# Mutating a nanobody against a bacterial DUF7336 protein

The target is a bacterial DUF7336 domain-containing protein.

Target sequence: MVTVFALHHVHEFDDGTEDVKLIGIYSTLQNAEVARARLALQTGFSSLPEGFSIDTYEVDADQWAEGFVTVG

Starting nanobody, numbered sequentially rather than by an antibody scheme: QVQLQESGGGLVQAGGSLRLSCAASGTSLSLYNMGWYRQAPGKEREFVAAIDPLGYPSYADSVKGRFTISRDNAKNTVYLQMNSLKPEDTAVYYCAVGRRYLRRPENADYWGQGTQVTVSS

A model of the two together, with the target as the first chain:
């Protein structure tokens, strides 16, 4: 089982919509932290540091294992 | 099987403090996002705070400056220190754990059963 870490930056607007940037996918939390620390100093990111978010994924594992129904 | 056990809720006067704990068993959650939601009677469950695997917190605007989230990976536990409590903080508080961004409740993989917090004026 292989685990990877996706670093995002999320800006949530007042109307509930979000601007989501994928920064990168990293093999370790330390690598994700190095990227976050570098980007936290950059224009835009420095004004919204709480937008950084780490998602954890297992490689070769279904993240959505069932079907879906769209409800109107 | 992951099980989440909240504790630390109760009755407190406005202006007071409480510390909630949520201990996980069944697996290590050190690589997970951990957080708290709350639900007052007649209202939708709302985000309170989350902390990522690296220890970076985020907060709902309504609790910023008053609540502090922290985690202890060795104890597989997340904490919520609630200061300067107001009657509007009255709710059942739920621990949430997930591999993804917890401001979206559908990203929570596991939920606790909840602990009641009541703030009297």
């Amino acid at each position: 089982m292989v685990t990877v870490f996706a670093l995002h930056h999320v800006h949530e607007f007042d109307d509930g919509t979000e601007d989501v940037k994928l920064i990168g996918i990293y093999s370790t939390l330390q690598n994700a932290e190095v990227a976050r620390a570098r980007l936290a100093l950059q224009t835009g990111f420095s004004s919204l540091p709480e937008g950084f978010s780490i998602d954890t994924y297992e490689v070769d594992a279904d993240q959505w294992a069932e079907g879906f129904v769209t409800v109107g | 099987q992951v099980q989440l056990q909240e504790s630390g809720g109760g009755l407190v006067q406005a202006g007071g403090s409480l510390r909630l704990s949520c201990a996980a068993s069944g697996t290590s959650l050190s690589l997970y996002n951990m957080g708290w939601y709350r639900q007052a009677p007649g209202k939708e469950r709302e985000f309170v705070a989350a902390i990522d695997p690296l220890g970076y917190p985020s907060y709902a605007d309504s609790v910023k400056g008053r609540f502090t989230i922290s985690r202890d990976n060795a104890k597989n536990t997340v904490y919520l220190q609630m200061n300067s409590l107001k009657p509007e903080d009255t709710a059942v508080y739920y621990c949430a754990v997930g591999r993804r961004y917890l401001r979206r409740p559908e990203n929570a993989d596991y939920w606790g059963q909840g602990t009641q917090v009541t703030v009297s004026s």

All structures and binding effects here come from computation, not measurement.

## Trial 1: L54P

L54P yields a binder predicted to grip the target less firmly than the starting design. In CDR2, Leu54 rests against the target's Leu29, Glu33 and Ile54. The proline cannot be placed reliably, so it is only an inference that its short ring gives up this packing.

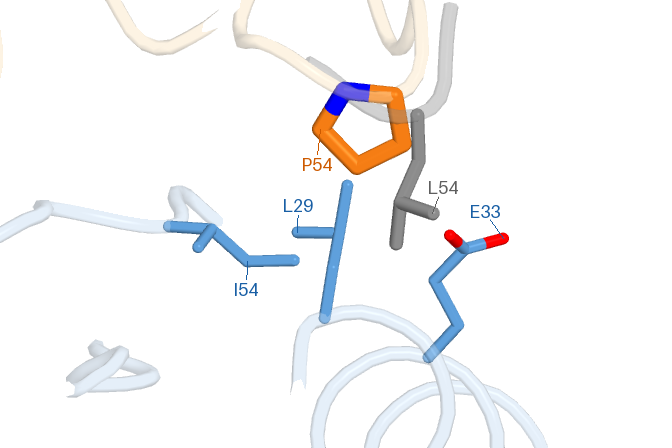
L54P, with the old side chain in gray, the new one in orange, and target Leu29, Glu33 and Ile54 in blue. Here and below, any dashes link polar atoms that lie close in one sampled model; the description keeps to bonds found in a majority of the models.

## Trial 2: Y101R

The Y101R variant is expected to bind more tightly than the parent, meaning the best design so far. In CDR3, Tyr101 touches target Val10 and hydrogen-bonds through its backbone to target Asp55. Arginine keeps both, reaches target Ser53 and forms a salt bridge with target Glu18. These gains apparently outweigh the loss of the bridge from binder Arg100 to Asp55, and Y101R is carried forward.

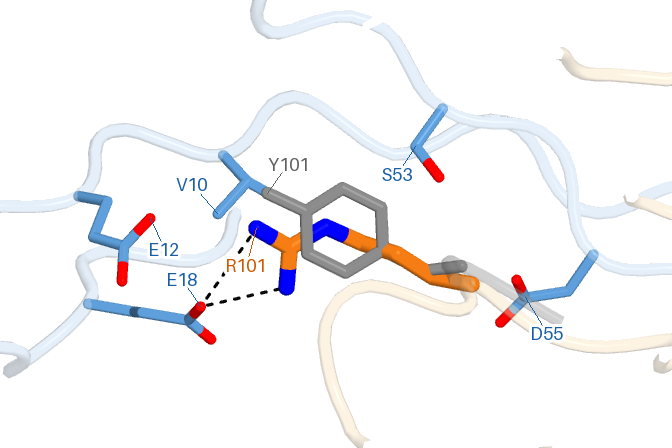
Y101R with target Val10, Glu12, Glu18, Ser53 and Asp55.

## Trial 3: R100N

R100N is predicted to make the nanobody a weaker binder than the parent. Arg100 lies against the target's Asp55 and Tyr57, whereas asparagine touches only Asp55. The shorter side chain probably cannot span this stretch of strand.

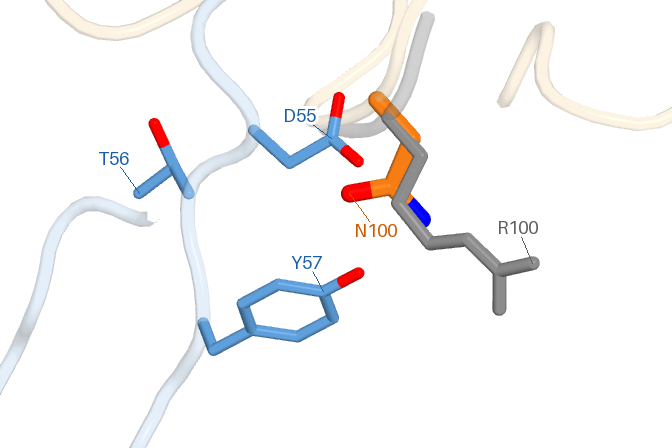
R100N beside target Asp55, Thr56 and Tyr57.

## Trial 4: R100Y

R100Y: a worse binder, by prediction. Tyrosine meets target Asp55 and Tyr57 just as arginine does, so the contacts do not explain the drop. Arginine's positive charge may help near Asp55 even without a salt bridge.

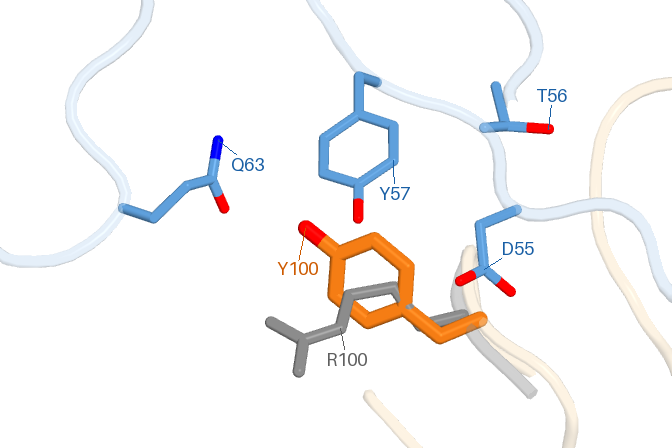
R100Y with target Asp55, Thr56, Tyr57 and Gln63.

## Trial 5: P53S

For predicted binding, P53S is detrimental. Both proline and serine touch target Leu29 from CDR2, so no lost contact accounts for it. Proline may steady the loop, or offer the leucine a more hydrophobic partner.

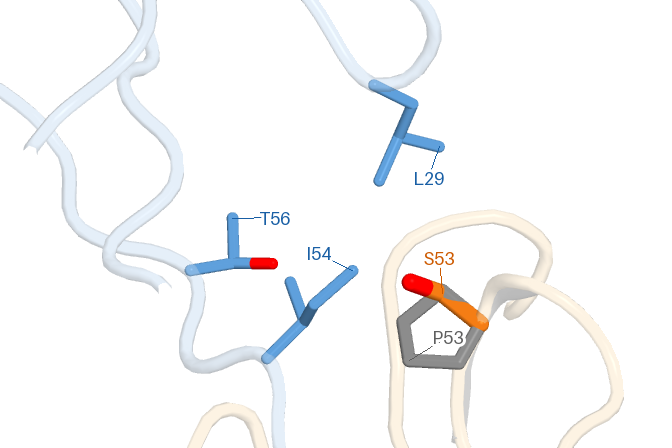
P53S near target Leu29, Ile54 and Thr56.

## Trial 6: L31N, R99T and R101T

Together, L31N, R99T and R101T give a looser computed grip than the parent's. In CDR1, Asn31 keeps leucine's contact with target Phe5 but loses target Leu29. Thr99 stays on target Thr56 but gives up the salt bridge to target Glu58. Thr101 loses the target's Val10, Ser53 and Glu18, and binder Arg103 also parts from target Glu12.

The backbone hydrogen bonds at the mutated positions survive, which points to the side-chain losses, though no single mutation can be blamed.

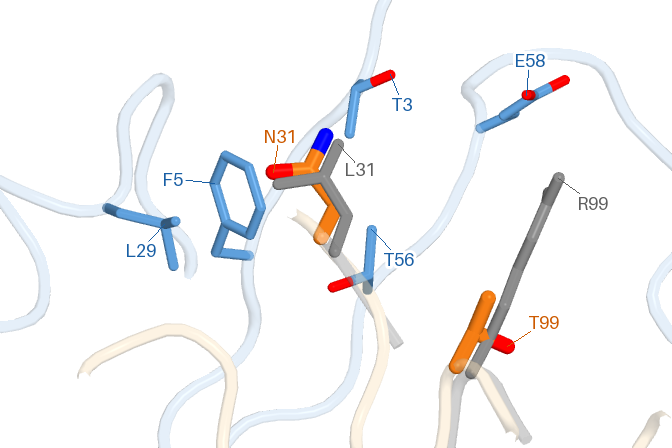
R99T and L31N with target Thr3, Phe5, Leu29, Thr56 and Glu58.

## Trial 7: R100T

The R100T variant is expected to bind less tightly than the parent. Threonine retains the contacts with target Asp55 and Tyr57, leaving no obvious structural cause. Asparagine, tyrosine and threonine all remove a long, positively charged side chain, which suggests that this is what the position prefers.

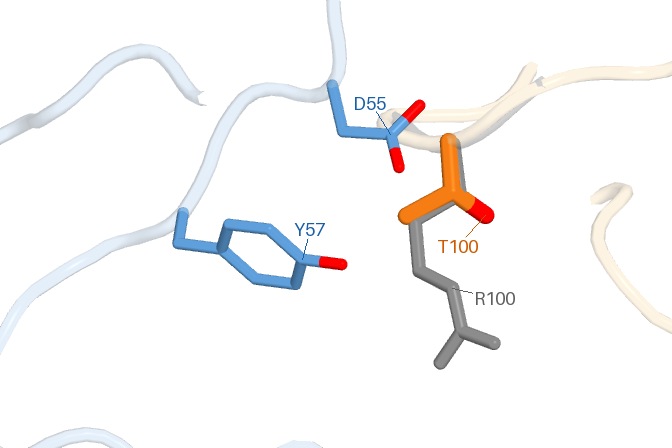
R100T beside target Asp55 and Tyr57.

## Trial 8: L31E, R99S and R103K

L31E, R99S and R103K together leave predicted binding about the same, and the parent stays. Glu31 keeps target Phe5 and the backbone bond to target Thr56, but loses target Leu29. Ser99 gives up the bridge to target Glu58 while adding a hydrogen bond to the Thr56 backbone. Lys103 preserves arginine's bridge to target Glu12 and also nestles against that residue. Gains and losses may cancel, but the trial cannot separate them.

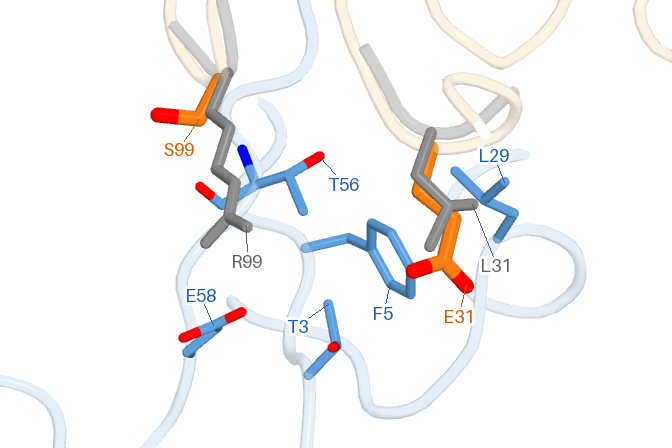
R99S and L31E with target Thr3, Phe5, Leu29, Thr56 and Glu58.

## Trial 9: L54M, Y56R and R104Y

L54M with Y56R and R104Y: a worse binder in the model. Met54 keeps leucine's partners on the target, Leu29, Glu33 and Ile54. The parent's Tyr56 leans on and hydrogen-bonds to Glu33 and Arg36 of the target's helix; arginine pairs with Glu33 but brings a like charge close to Arg36. Tyr104 trades a salt bridge to target Glu18 for a hydrogen bond and packing. Either the repulsion or the lost bridge could contribute.

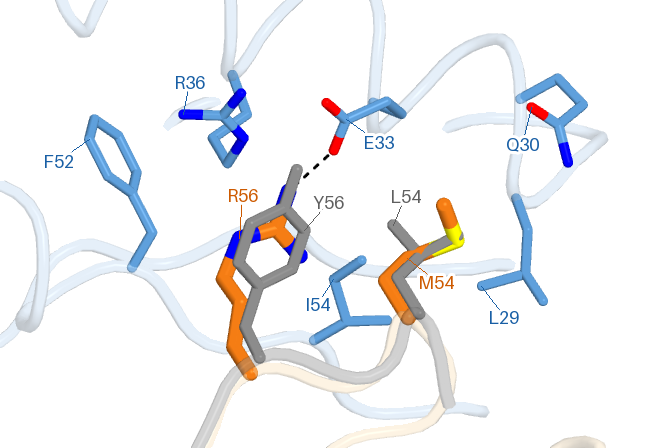
Y56R and L54M among target Leu29, Gln30, Glu33, Arg36, Phe52 and Ile54.

## Trial 10: R103N

For binding to the target, R103N is predicted to be harmful. Arg103 forms a salt bridge with target Glu12, while asparagine hydrogen-bonds to target Glu18 instead. A neutral bond to a glutamate already served by binder Arg101 and Arg104 seems a poor exchange for a separate charge pair.

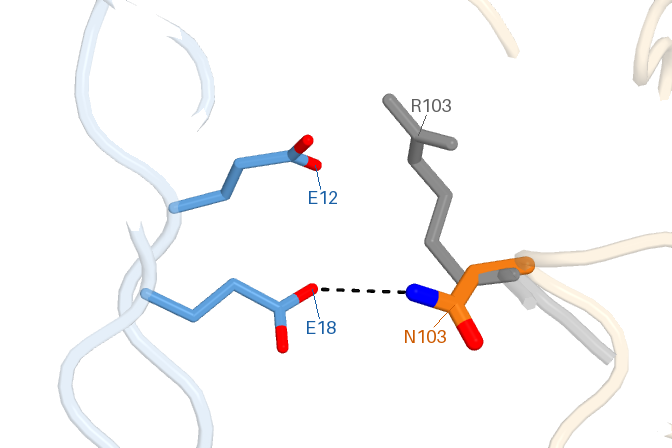
R103N with target Glu12 and Glu18.

## Trial 11: L54F

L54F produces a binder expected to hold the target less firmly than the parent. Phenylalanine still touches Leu29 and Glu33 on the target's helix but loses Ile54 on its strand. Leucine's branched shape probably fits between the two better than a flat ring does.

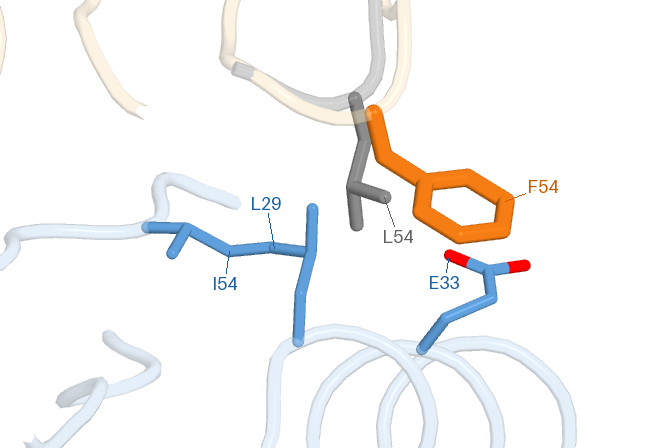
L54F near target Leu29, Glu33 and Ile54.

## Trial 12: L31Y, R99N and R100K

The variant with L31Y, R99N and R100K should, by prediction, bind more tightly, and it becomes the parent. Tyr31 keeps leucine's contacts with target Phe5, Leu29 and Thr56 and extends to target Thr3. Asn99 loses the bridge to target Glu58 but holds its backbone pairing with Thr56. Lys100 lies along target Asp55 and Tyr57 as arginine did, with the same charge. The tyrosine's wider reach is a plausible source of the gain, although no mutation is isolated here.

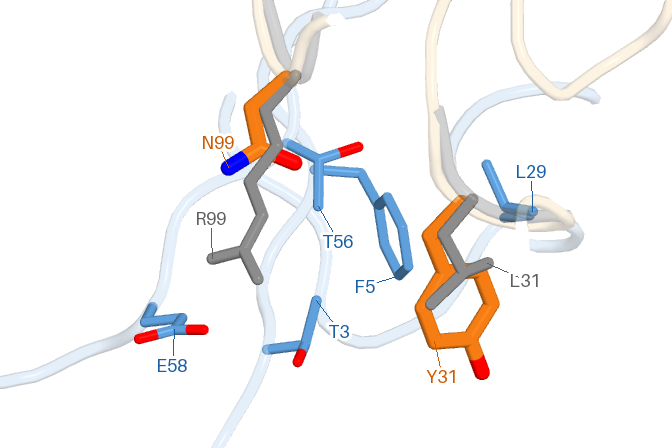
L31Y and R99N with target Thr3, Phe5, Leu29, Thr56 and Glu58.

## Trial 13: N99L

N99L is predicted to strengthen binding over the new parent, and it is kept. Both residues sit against target Thr56 and pair with it backbone to backbone. The new contact is next door, where binder Lys100 gains a hydrogen bond to target Gln63. Leucine may settle the loop so as to allow that bond, or may better suit the threonine's methyl group.

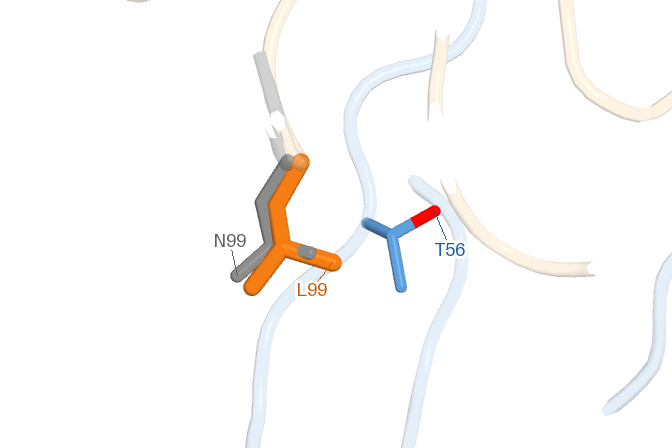
N99L beside target Thr56.

## Trial 14: Y31M

Y31M: weaker computed binding. Methionine keeps target Thr3 and Phe5 and the backbone bond to target Thr56, but misses target Leu29. Elsewhere, binder Asp52 comes against target Ile54, and binder Arg104 loses its packing with target Glu18. The aromatic ring seems better able to cover the whole patch from Thr3 to Leu29.

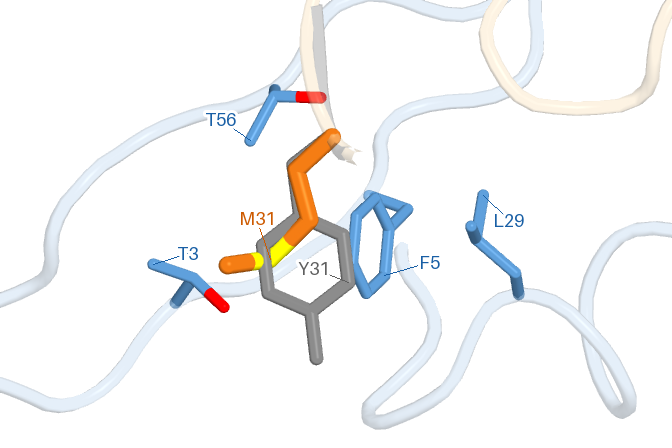
Y31M with target Thr3, Phe5, Leu29 and Thr56.

## Trial 15: Y56R

For modelled binding, Y56R on its own is severely detrimental. Arginine again forms a salt bridge with target Glu33 and crowds target Arg36, replacing tyrosine's hydrogen bonds to both. A neutral hydroxyl can serve an acid and a base at once, whereas a cation attracted by one is presumably repelled by the other.

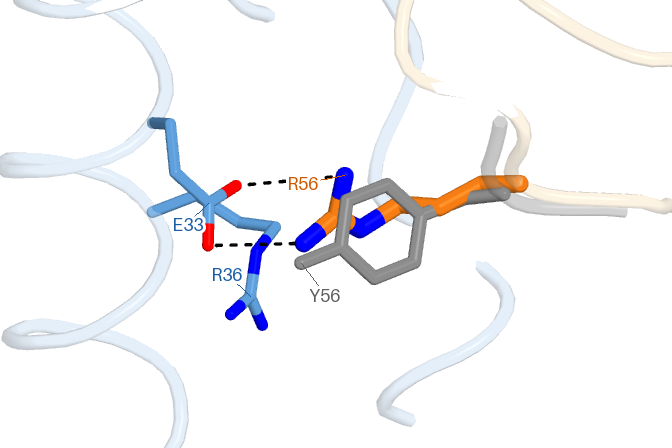
Y56R beside target Glu33 and Arg36.

## Trial 16: R101K

R101K yields a binder with a far weaker predicted grip than the parent's. Lysine retains only the backbone bond to target Asp55, losing the target's Val10 and Ser53 and the bridge to its Glu18. Binder Arg104 also loses its packing against Glu18. Charge alone is evidently not enough, and the site probably needs arginine's longer reach and broad guanidinium group.

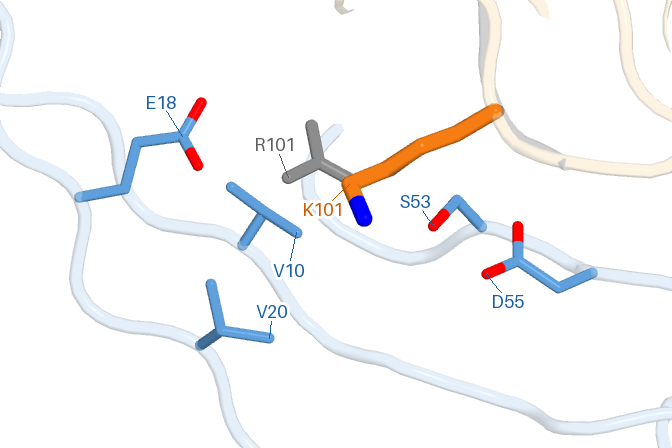
R101K among target Val10, Glu18, Val20, Ser53 and Asp55.

## Trial 17: N33W

The N33W variant is expected to bind much less tightly than the parent. In CDR1, Asn33 hydrogen-bonds to the backbone of target Ile54. Tryptophan keeps that bond, touches target Ser53 and bonds to target Asp55, while binder Tyr31 gains packing against target Thr56.

However, packing is lost between binder Pro53 and target Ile54, binder Arg101 and target Ser53, and binder Arg104 and target Glu18. The bulky indole seems to make its contacts by displacing its neighbours.

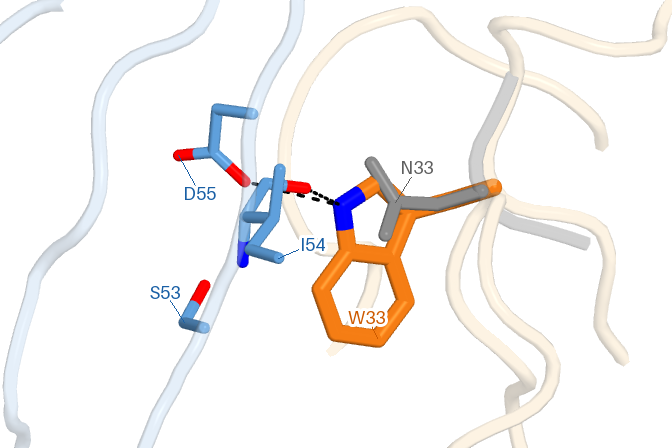
N33W with target Ser53, Ile54 and Asp55.

## The final design and what the target wants

The best design comes from trial 13 and differs from the start by L31Y, R99L, R100K and Y101R. It is predicted to bind far better than the starting nanobody, with moderate confidence in the modelled interface.

Final sequence: QVQLQESGGGLVQAGGSLRLSCAASGTSLSYYNMGWYRQAPGKEREFVAAIDPLGYPSYADSVKGRFTISRDNAKNTVYLQMNSLKPEDTAVYYCAVGLKRLRRPENADYWGQGTQVTVSS

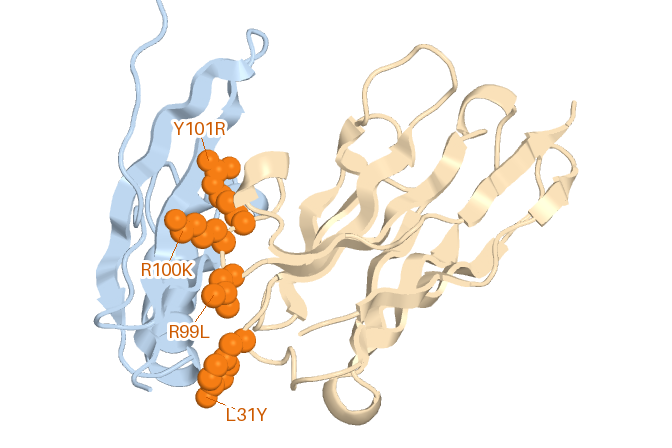
The final complex, with the target in pale blue, the binder in pale orange and the side chains that differ from the start as orange spheres.

The predictions favor a binder anchored along the target's strand from Ser53 to Tyr57, through the backbones of binder residues 31, 99 and 101 and a compact Asn33. On the binder, they favor a broad aromatic side chain at 31, leucine at 99 and a long cation at 100. Against the target's helix, the preferred binder residues are Pro53, Leu54 and a neutral, hydrogen-bonding Tyr56. The target's Glu12 and Glu18 call for positive charge in CDR3: specifically arginine at 101, a cation at 103 and probably arginine at 104, which is never mutated alone.

The predictions disfavor uncharged residues at binder position 100, serine at 53, proline or phenylalanine at 54 and, most strongly, arginine at 56, lysine at 101 and tryptophan at 33.